Substitutions in a minibinder against Heliothis virescens general odorant-binding protein 1

Target sequence: DVNVMKDVTLGFGQALDKCREESQLTEEKMEEFFHFWRDDFKFEHRELGCAIQCMSRHFNLLTDSSRMHHDNTEKFIQSFPNGEVLARQMVELIHSCEKQFDHEEDHCWRISHLADCFKSSCVQRGIAPSMELMMTEFIMEAEAR

Starting binder, 79 residues: NLKYLLDKIKDLFLSEEKEFSEEDLKKELKRLARALRKYLKANEDKLTEEDYKKIVSVLVKIFEKYQSTILKLIFFPNA

Predicted structure:
């Protein structure tokens, strides 16, 4: 069900404003970041990884060693509608991806590689939202603001 | 009907001559979201997959035209 990941993406993204100064993220790079689910999206800027690191910390998704926290990440996903259905699977994919980049010493690049691997895994498993779905949901969220 | 609604939305947002101030655009986007949510709820049993694709196509074009303002409204409400 792609709606869980859509909702997780929207919810996680709410921390971006608080993290943009710490990560030195320009407005243009922030706008590119919202195209994360496009097939041709690439992490070309370290600042995007730094932003993800900061946002993950904001939601208490990191351990003291700056690795993905198993229980907290699972709980975060479960807090979204129908999140319990996919939470365990998503956390398992996150850990599988994280292990592939243990050699990367730069936390910002490491989490960006993790995110890219996670995106690809979600696409392969049919739980990734389309960019069209994300765009329509961005507009529909305007009412709440 | 759906065609009438979408034609009005396209005329308001996608006309080549139309330009909004940032504040006016935010107001119109909120009005759009409210109107669409109401329409979709009222017609959820009647809408086909093809109807949904038409709605999505229009919204994608609006997003592509006004991306910066839409993203600021949703993610940077205090900016």
């Amino acid at each position: 069900d792609v709606n869980v990941m859509k909702d997780v993406t929207l919810g996680f993204g709410q921390a971006l404003d608080k993290c943009r100064e710490e990560s030195q993220l320009t407005e243009e790079k922030m706008e590119e970041f919202f195209h994360f689910w496009r097939d041709d999206f690439k992490f070309e800027h370290r600042e995007l990884g730094c932003a993800i690191q900061c946002m993950s910390r904001h939601f208490n998704l990191l351990t003291d060693s700056s690795r993905m926290h198993h229980d907290n990440t699972e709980k975060f996903i479960q807090s979204f509608p129908n999140g319990e259905v996919l939470a365990r699977q998503m956390v398992e994919l996150i850990h599988s991806c994280e292990k592939q980049f243990d050699h990367e010493e730069d936390h910002c690049w490491r989490i960006s590689h993790l995110a890219d691997c996670f995106k690809s895994s979600c696409v392969q498993r049919g739980i990734a939202p389309s960019m069209e779905l994300m765009m329509t949901e961005f507009i529909m969220e305007a009412e709440a603001r | 009907n759906l065609k009438y609604l979408l034609d009005k939305i396209k005329d308001l947002f996608l006309s080549e001559e139309k330009e909004f101030s940032e504040e006016d655009l935010k107001k119109e986007l909120k009005r759009l979201a409210r109107a669409l949510r109401k329409y979709l709820k009222a017609n959820e049993d009647k809408l086909t997959e093809e109807d949904y694709k038409k709605i999505v196509s229009v919204l994608v074009k609006i997003f592509e035209k006004y991306q910066s303002t839409i993203l600021k409204l949703i993610f940077f409400p205090n900016a």

The site on general odorant-binding protein 1 is mostly helical. Target Met135, Phe138, Ile139 and Met140, together with Met30 and Phe34, offer a hydrophobic surface, and its polar residues include Asp17, Glu27, Glu31, His35, Glu143 and the terminal Arg145. The binder meets it with helices 2 and 3 and the loop that follows.

All structures and effects on binding here are computed by a model rather than measured. Each candidate is made from, and compared with, the best design so far, called the reference. Substitutions are always in the binder.

1. L32V and A33Y in helix 2 come with V56K and L73M in helix 3. On the target, Leu32 grazes Ile139, Ala33 sits against Met140, Ala142 and Glu143, Val56 meets Glu132 and Thr136, and Leu73 meets Ala142 and Arg145. The candidate scores far below the reference. It has no reliable bound structure, so crowding by tyrosine in the alanine's small space is only a guess.

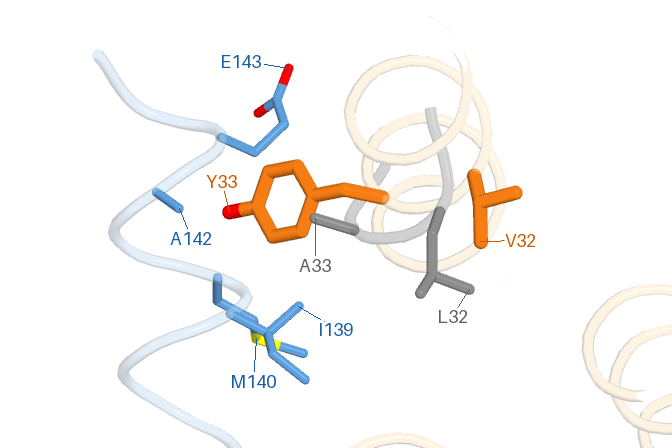
A33Y and L32V, with old side chains gray and new ones orange, beside target Ile139, Met140, Ala142 and Glu143 in blue. Dashes in these pictures mark polar contacts in a single prediction; some don't hold up in repeat predictions, and the text doesn't count them.

2. R34K, F63L and S68A alter an arginine touching target Glu143, a ring resting on target Met135 and Phe138, and a serine hydrogen-bonded to target Glu31. Together they are predicted to destabilize the complex severely. The binder can no longer be placed with confidence; losing the ring or the hydroxyl could be responsible.

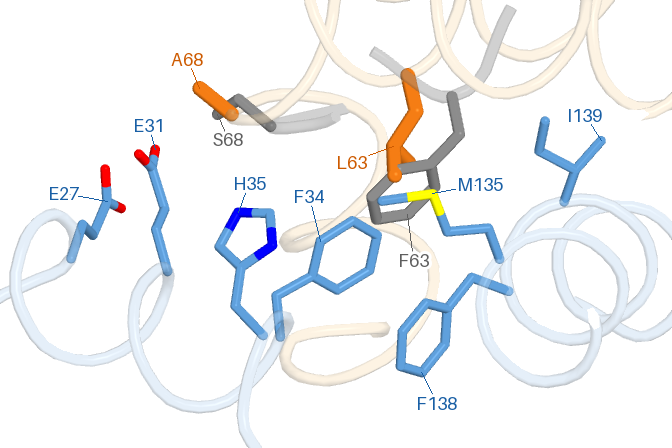
F63L and S68A with target Glu31, His35, Met135 and Phe138.

3. This candidate carries L71W, L73Y and F76S. Binder Leu71 lies against target Glu31, Phe34 and Phe138, Leu73 against target Ala142 and Arg145, and Phe76 against target Leu16, Asp17 and Met30. It probably scores below the reference. Tryptophan keeps the same partners and tyrosine hydrogen-bonds to the target backbone, but serine gives up the loop's packing, which may outweigh that gain.

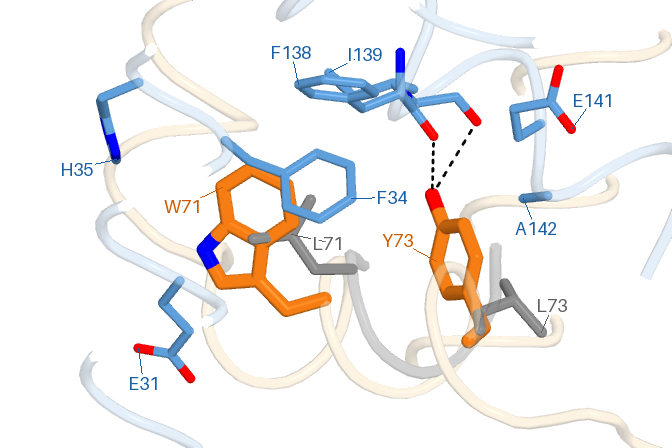
L73Y and L71W near target Glu31, Phe34, Phe138 and Ile139.

4. Q67G removes a helix 3 side chain that hydrogen-bonds to target His35. The result is about level with the reference, which stays. Glycine makes no lasting contact, suggesting that the glutamine's bond is worth little.

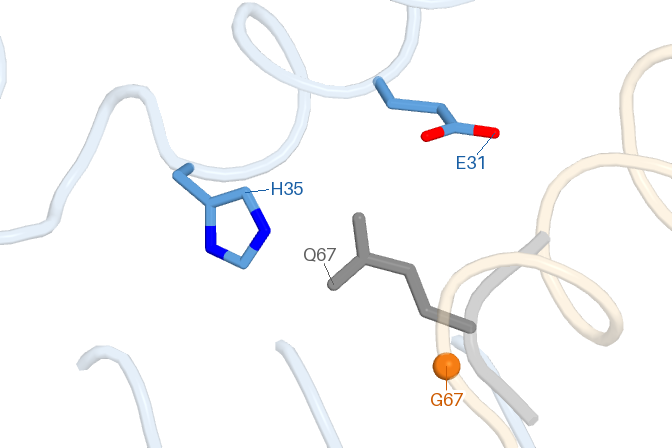
Q67G beside target Glu31 and His35.

5. K30L, L59T and F76N change a lysine bonded to the backbone of target Arg145, a leucine against target Thr136 and Ile139, and the loop's phenylalanine. The set is predicted to destabilize the complex. Threonine adds a hydrogen bond to target Thr136, but binder Leu30 only brushes the surface and Asn76 loses steady contact. The new bond apparently cannot repay the losses.

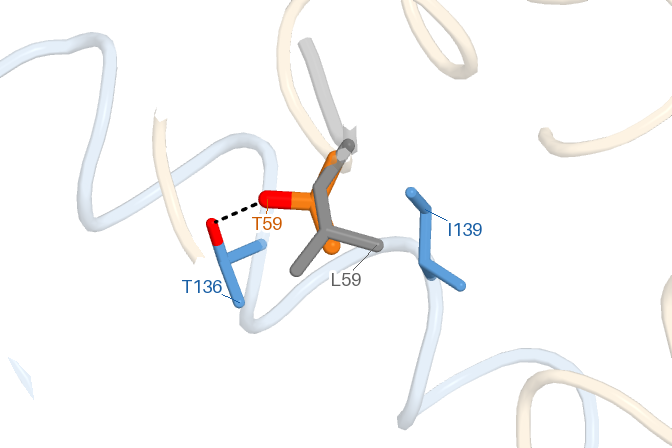
L59T with target Thr136 and Ile139.

6. I74Y enlarges a residue near the end of helix 3 that touches target Glu141 and makes a backbone hydrogen bond to target Arg145. It scores below the reference, although tyrosine also reaches target Leu10 and Phe138. Binder Lys30 loses its hold on target Arg145, so the ring may be disturbing the target's C-terminus.

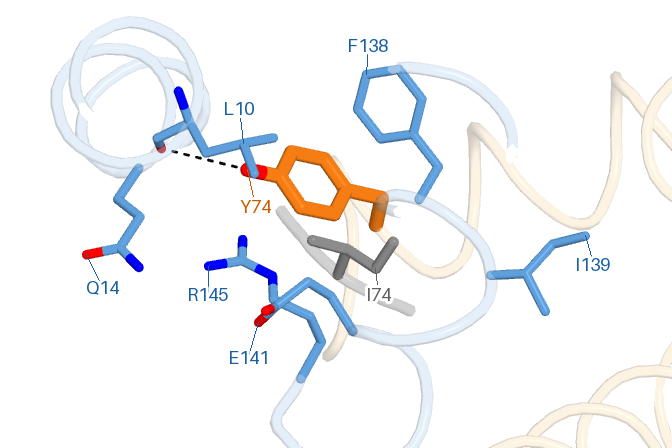
I74Y among target Leu10, Phe138, Glu141 and Arg145.

7. F63Y adds a hydroxyl to the helix 3 ring that rests on target Met135 and Phe138. This is predicted to stabilize the complex, and the candidate becomes the reference. Tyrosine keeps that packing, contacts target His35 and takes over the hydrogen bond to it from binder Gln67. A ring already held in place likely makes this bond at less entropic cost than a flexible glutamine.

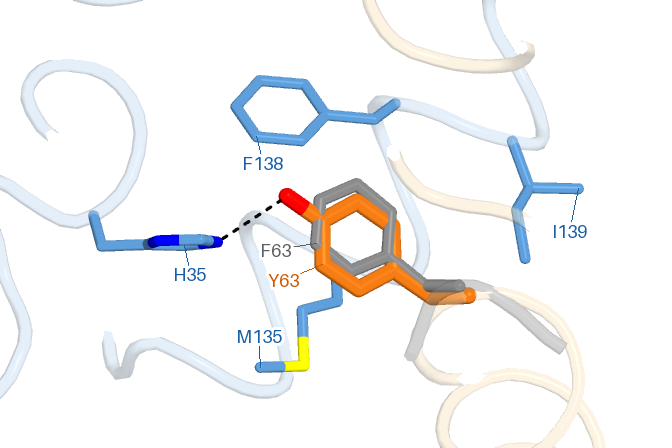
F63Y with target His35, Met135, Phe138 and Ile139.

8. K54E reverses a charge on helix 3, at a position with no persistent target contact. Predicted binding is essentially unchanged, and the reference stands. Glutamate finds no partner either, which probably explains the indifference.

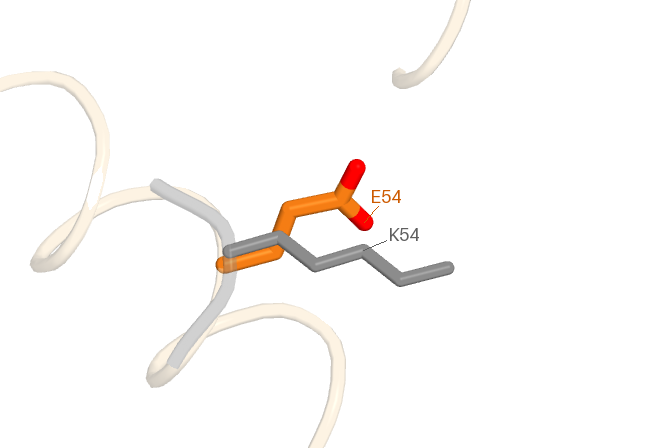
K54E, with no target residue close enough to draw.

9. V56Y, L71V and I74Q all fall in helix 3. Val56 touches target Thr136, Leu71 target Glu31, Phe34 and Phe138, and Ile74 target Glu141, Ala142 and Arg145. The combination scores far below the reference. Tyrosine keeps the old contact, but Val71 falls short of target Phe138, and binder Gln74 and Lys30 both lack the earlier hydrogen bonds to target Arg145. Loosening two anchors at once could explain the large drop.

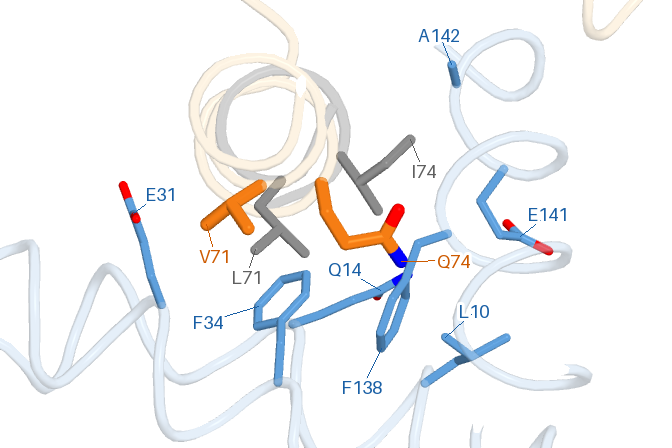
I74Q and L71V near target Phe34, Phe138 and Glu141.

10. F76N, now alone, replaces the loop ring that in this reference lies on target Asp17, Met30 and Phe34. The substitution is predicted to destabilize the complex. Asparagine merely skims target Asp17 and Arg20, which suggests that this position needs a hydrophobic group to cover target Met30.

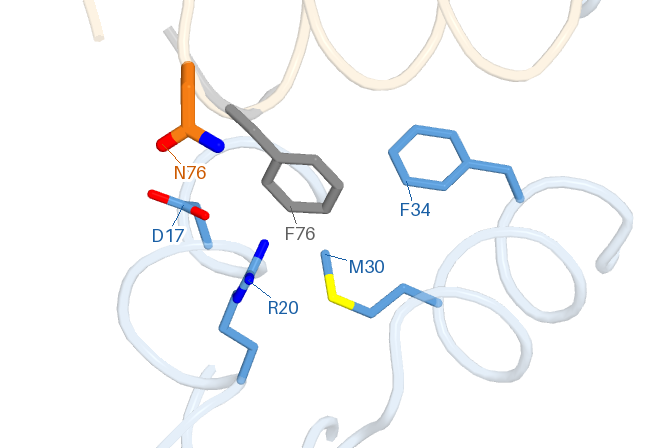
F76N with target Asp17, Arg20, Met30 and Phe34.

11. K54E returns with I74V and F76L. Binder Lys54 has no partner, Ile74 meets target Glu141, Ala142 and Arg145, and Phe76 covers the patch around target Met30. Scoring slightly above the reference, this candidate replaces it. Valine keeps the backbone bond to target Arg145, leucine still covers target Met30, and binder Asn78 gains a backbone hydrogen bond to target Asp17. Smaller hydrophobic side chains may let the loop settle, though neither is tested alone.

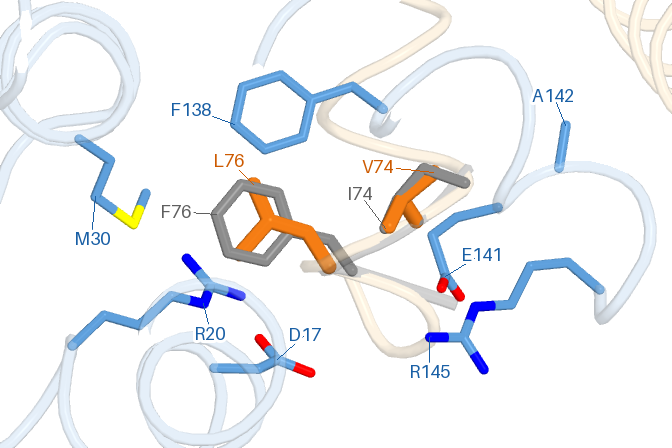
I74V and F76L with target Asp17, Met30, Glu141 and Arg145.

12. D11E, L29I, L73I and A79S are all conservative. Binder Leu73 rests on target Ala142 and Arg145, Leu29 and Ala79 only graze the target, and Asp11 has no steady contact. The candidate scores slightly above the reference, and all four are carried forward. Isoleucine at 73 keeps the same partners and the others remain marginal, so the contacts do not explain the gain.

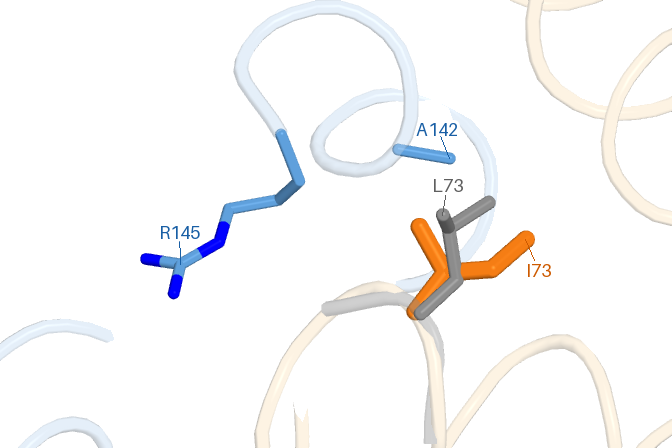
L73I beside target Ala142 and Arg145.

13. N1G and I62V accompany two reversions, Y63F and I73L. Binder Asn1 is free, Ile62 touches target Ile139, Tyr63 bonds to target His35, and Ile73 meets target Ala142 and Arg145. These changes are predicted to destabilize the complex. Valine keeps its contact, Leu73 sits loosely, and the histidine's bond passes back to binder Gln67. Given candidate 7, the missing hydroxyl is a likely contributor.

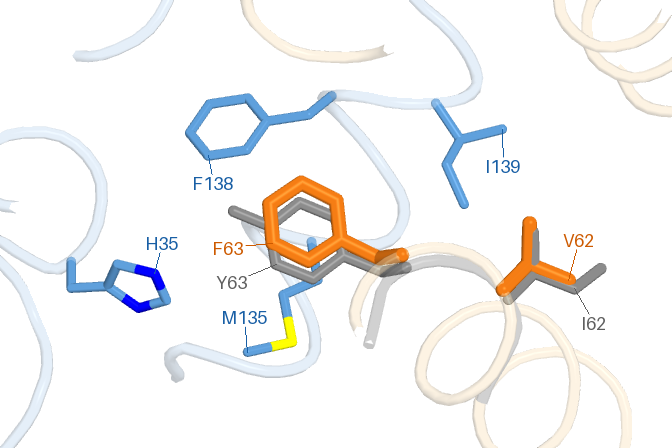
Y63F and I62V with target His35, Met135, Phe138 and Ile139.

14. I62L, L71V and N78K replace residues that contact, respectively, target Ile139, target Phe34 and Phe138, and target Asp17. This design scores below the reference. Leucine keeps its partner and lysine keeps the backbone bond, but valine again misses target Phe138, and binder Lys72 loses its salt bridge to target Glu27. Valine may simply be too short at 71.

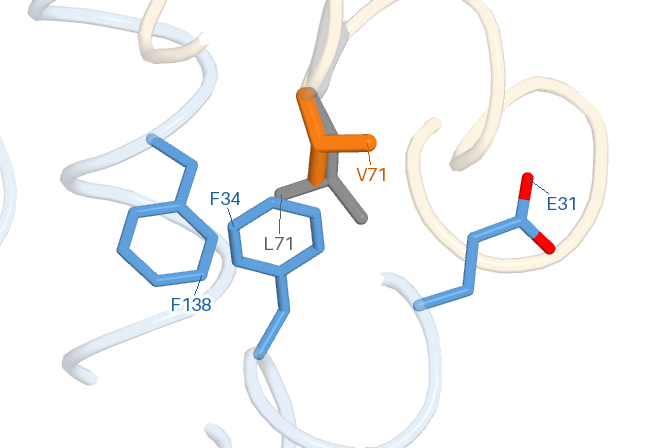
L71V near target Glu31, Phe34 and Phe138.

15. K30W, L59M, S68N and F75V span the interface. Binder Lys30 touches target Ala142 and Arg145, Leu59 target Thr136 and Ile139, Ser68 target Glu31, and Phe75 target Gly13, Gln14, Phe34 and Phe138. The prediction is a destabilized complex. Methionine preserves its contacts, but tryptophan shifts to target Glu143, asparagine loses the serine's hydrogen bond, and valine reaches only target Met30 and Phe34. Removing the well-surrounded ring at 75 is one plausible cost among several.

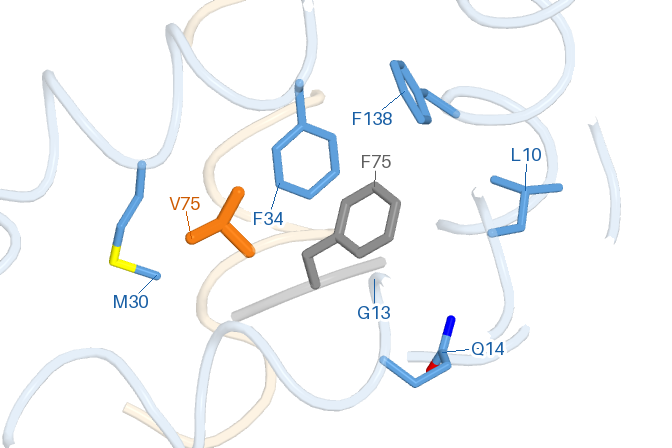
F75V among target Gly13, Gln14, Met30, Phe34 and Phe138.

16. K30R, L40V and L76F change the same lysine, a leucine grazing target Met140, and the loop leucine on target Asp17, Arg20 and Met30. The candidate roughly ties with the reference and is not kept. Arginine bonds to the backbone of target Arg145, valine loses contact, and phenylalanine covers target Leu16, Asp17, Met30 and Phe34. Either hydrophobic residue seems acceptable at 76.

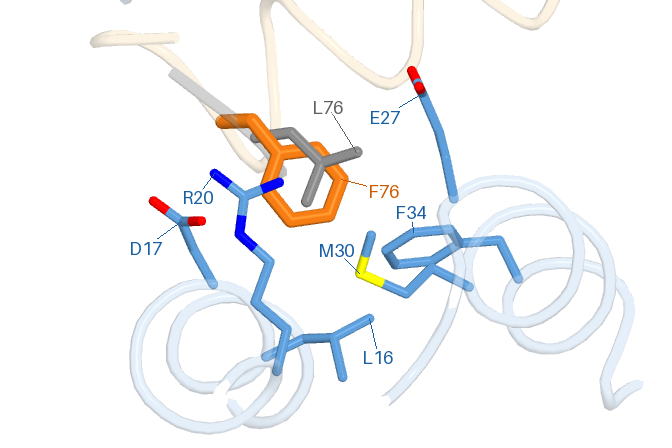
L76F with target Leu16, Asp17, Arg20, Met30 and Phe34.

17. Y63F, L71F, V74L and L76F alter residues whose target partners include His35, Phe138, Glu141 and Met30, respectively. Together they score below the reference. Binder Leu74 touches more of the target and Phe76 still covers target Met30, but Phe63 cannot make the hydrogen bond to target His35 and Phe71 loses target Phe138. Extra bulk apparently does not replace those particular interactions.

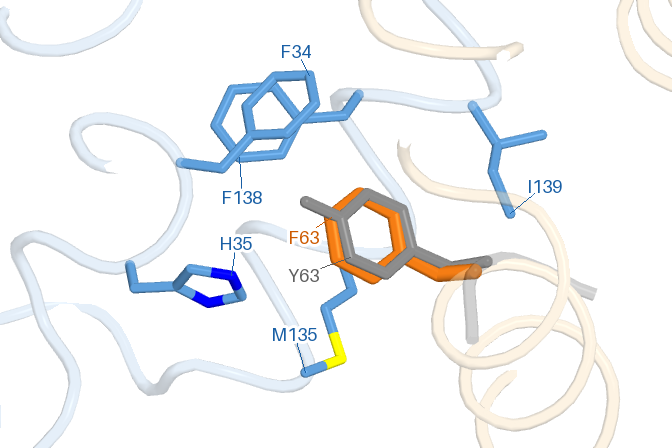
Y63F with target Phe34, His35, Met135 and Phe138.

18. S79K puts a positive side chain on the binder's last residue, which only skims target Arg20. Predicted stability hardly moves, so the reference is retained. Binder Lys79 forms a salt bridge with target Glu27, but Lys72 loses its own, and the new charge sits near the positive target Arg20. The effects probably cancel.

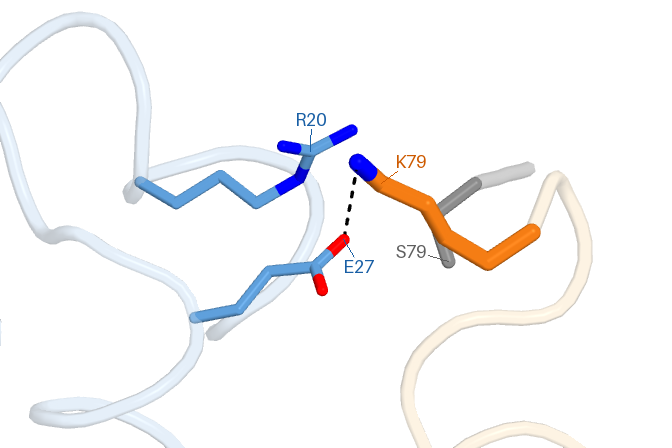
S79K with target Arg20 and Glu27.

The best design overall is candidate 12, which scores far above the starting binder and has a confidently predicted interface. It carries D11E, L29I, K54E, F63Y, L73I, I74V, F76L and A79S.

Final sequence: NLKYLLDKIKELFLSEEKEFSEEDLKKEIKRLARALRKYLKANEDKLTEEDYKEIVSVLVKIYEKYQSTILKIVFLPNS

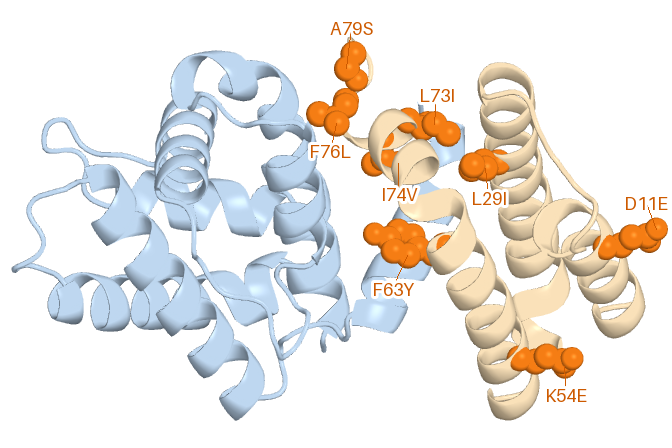
The final complex, with the target pale blue, the binder pale orange and side chains that differ from the start as orange spheres.

The predictions favor a hydrophobic helix 3 face, with binder Leu59, Val60, Ile62, Ile70, Leu71 and Phe75 covering target Phe34, Met135, Phe138 and Ile139. Within that face they favor tyrosine at 63, the only substitution to give a gain on its own, which combines packing with a hydrogen bond to target His35. Binder position 76 does best with leucine or phenylalanine over target Met30, and 74 with a compact valine or isoleucine that keeps the backbone bond to target Arg145.

With less certainty, since these positions change only in combinations, the predictions favor leucine at binder position 71, phenylalanine at 75, alanine at 33, valine at 56, serine at 68, and lysine or arginine at 30 facing the target's C-terminus. They argue against small polar residues at 76, tyrosine at 74, and shortening the side chains that reach target Phe138. Changing charge at the peripheral positions 54 and 79 is expected to do little for binding.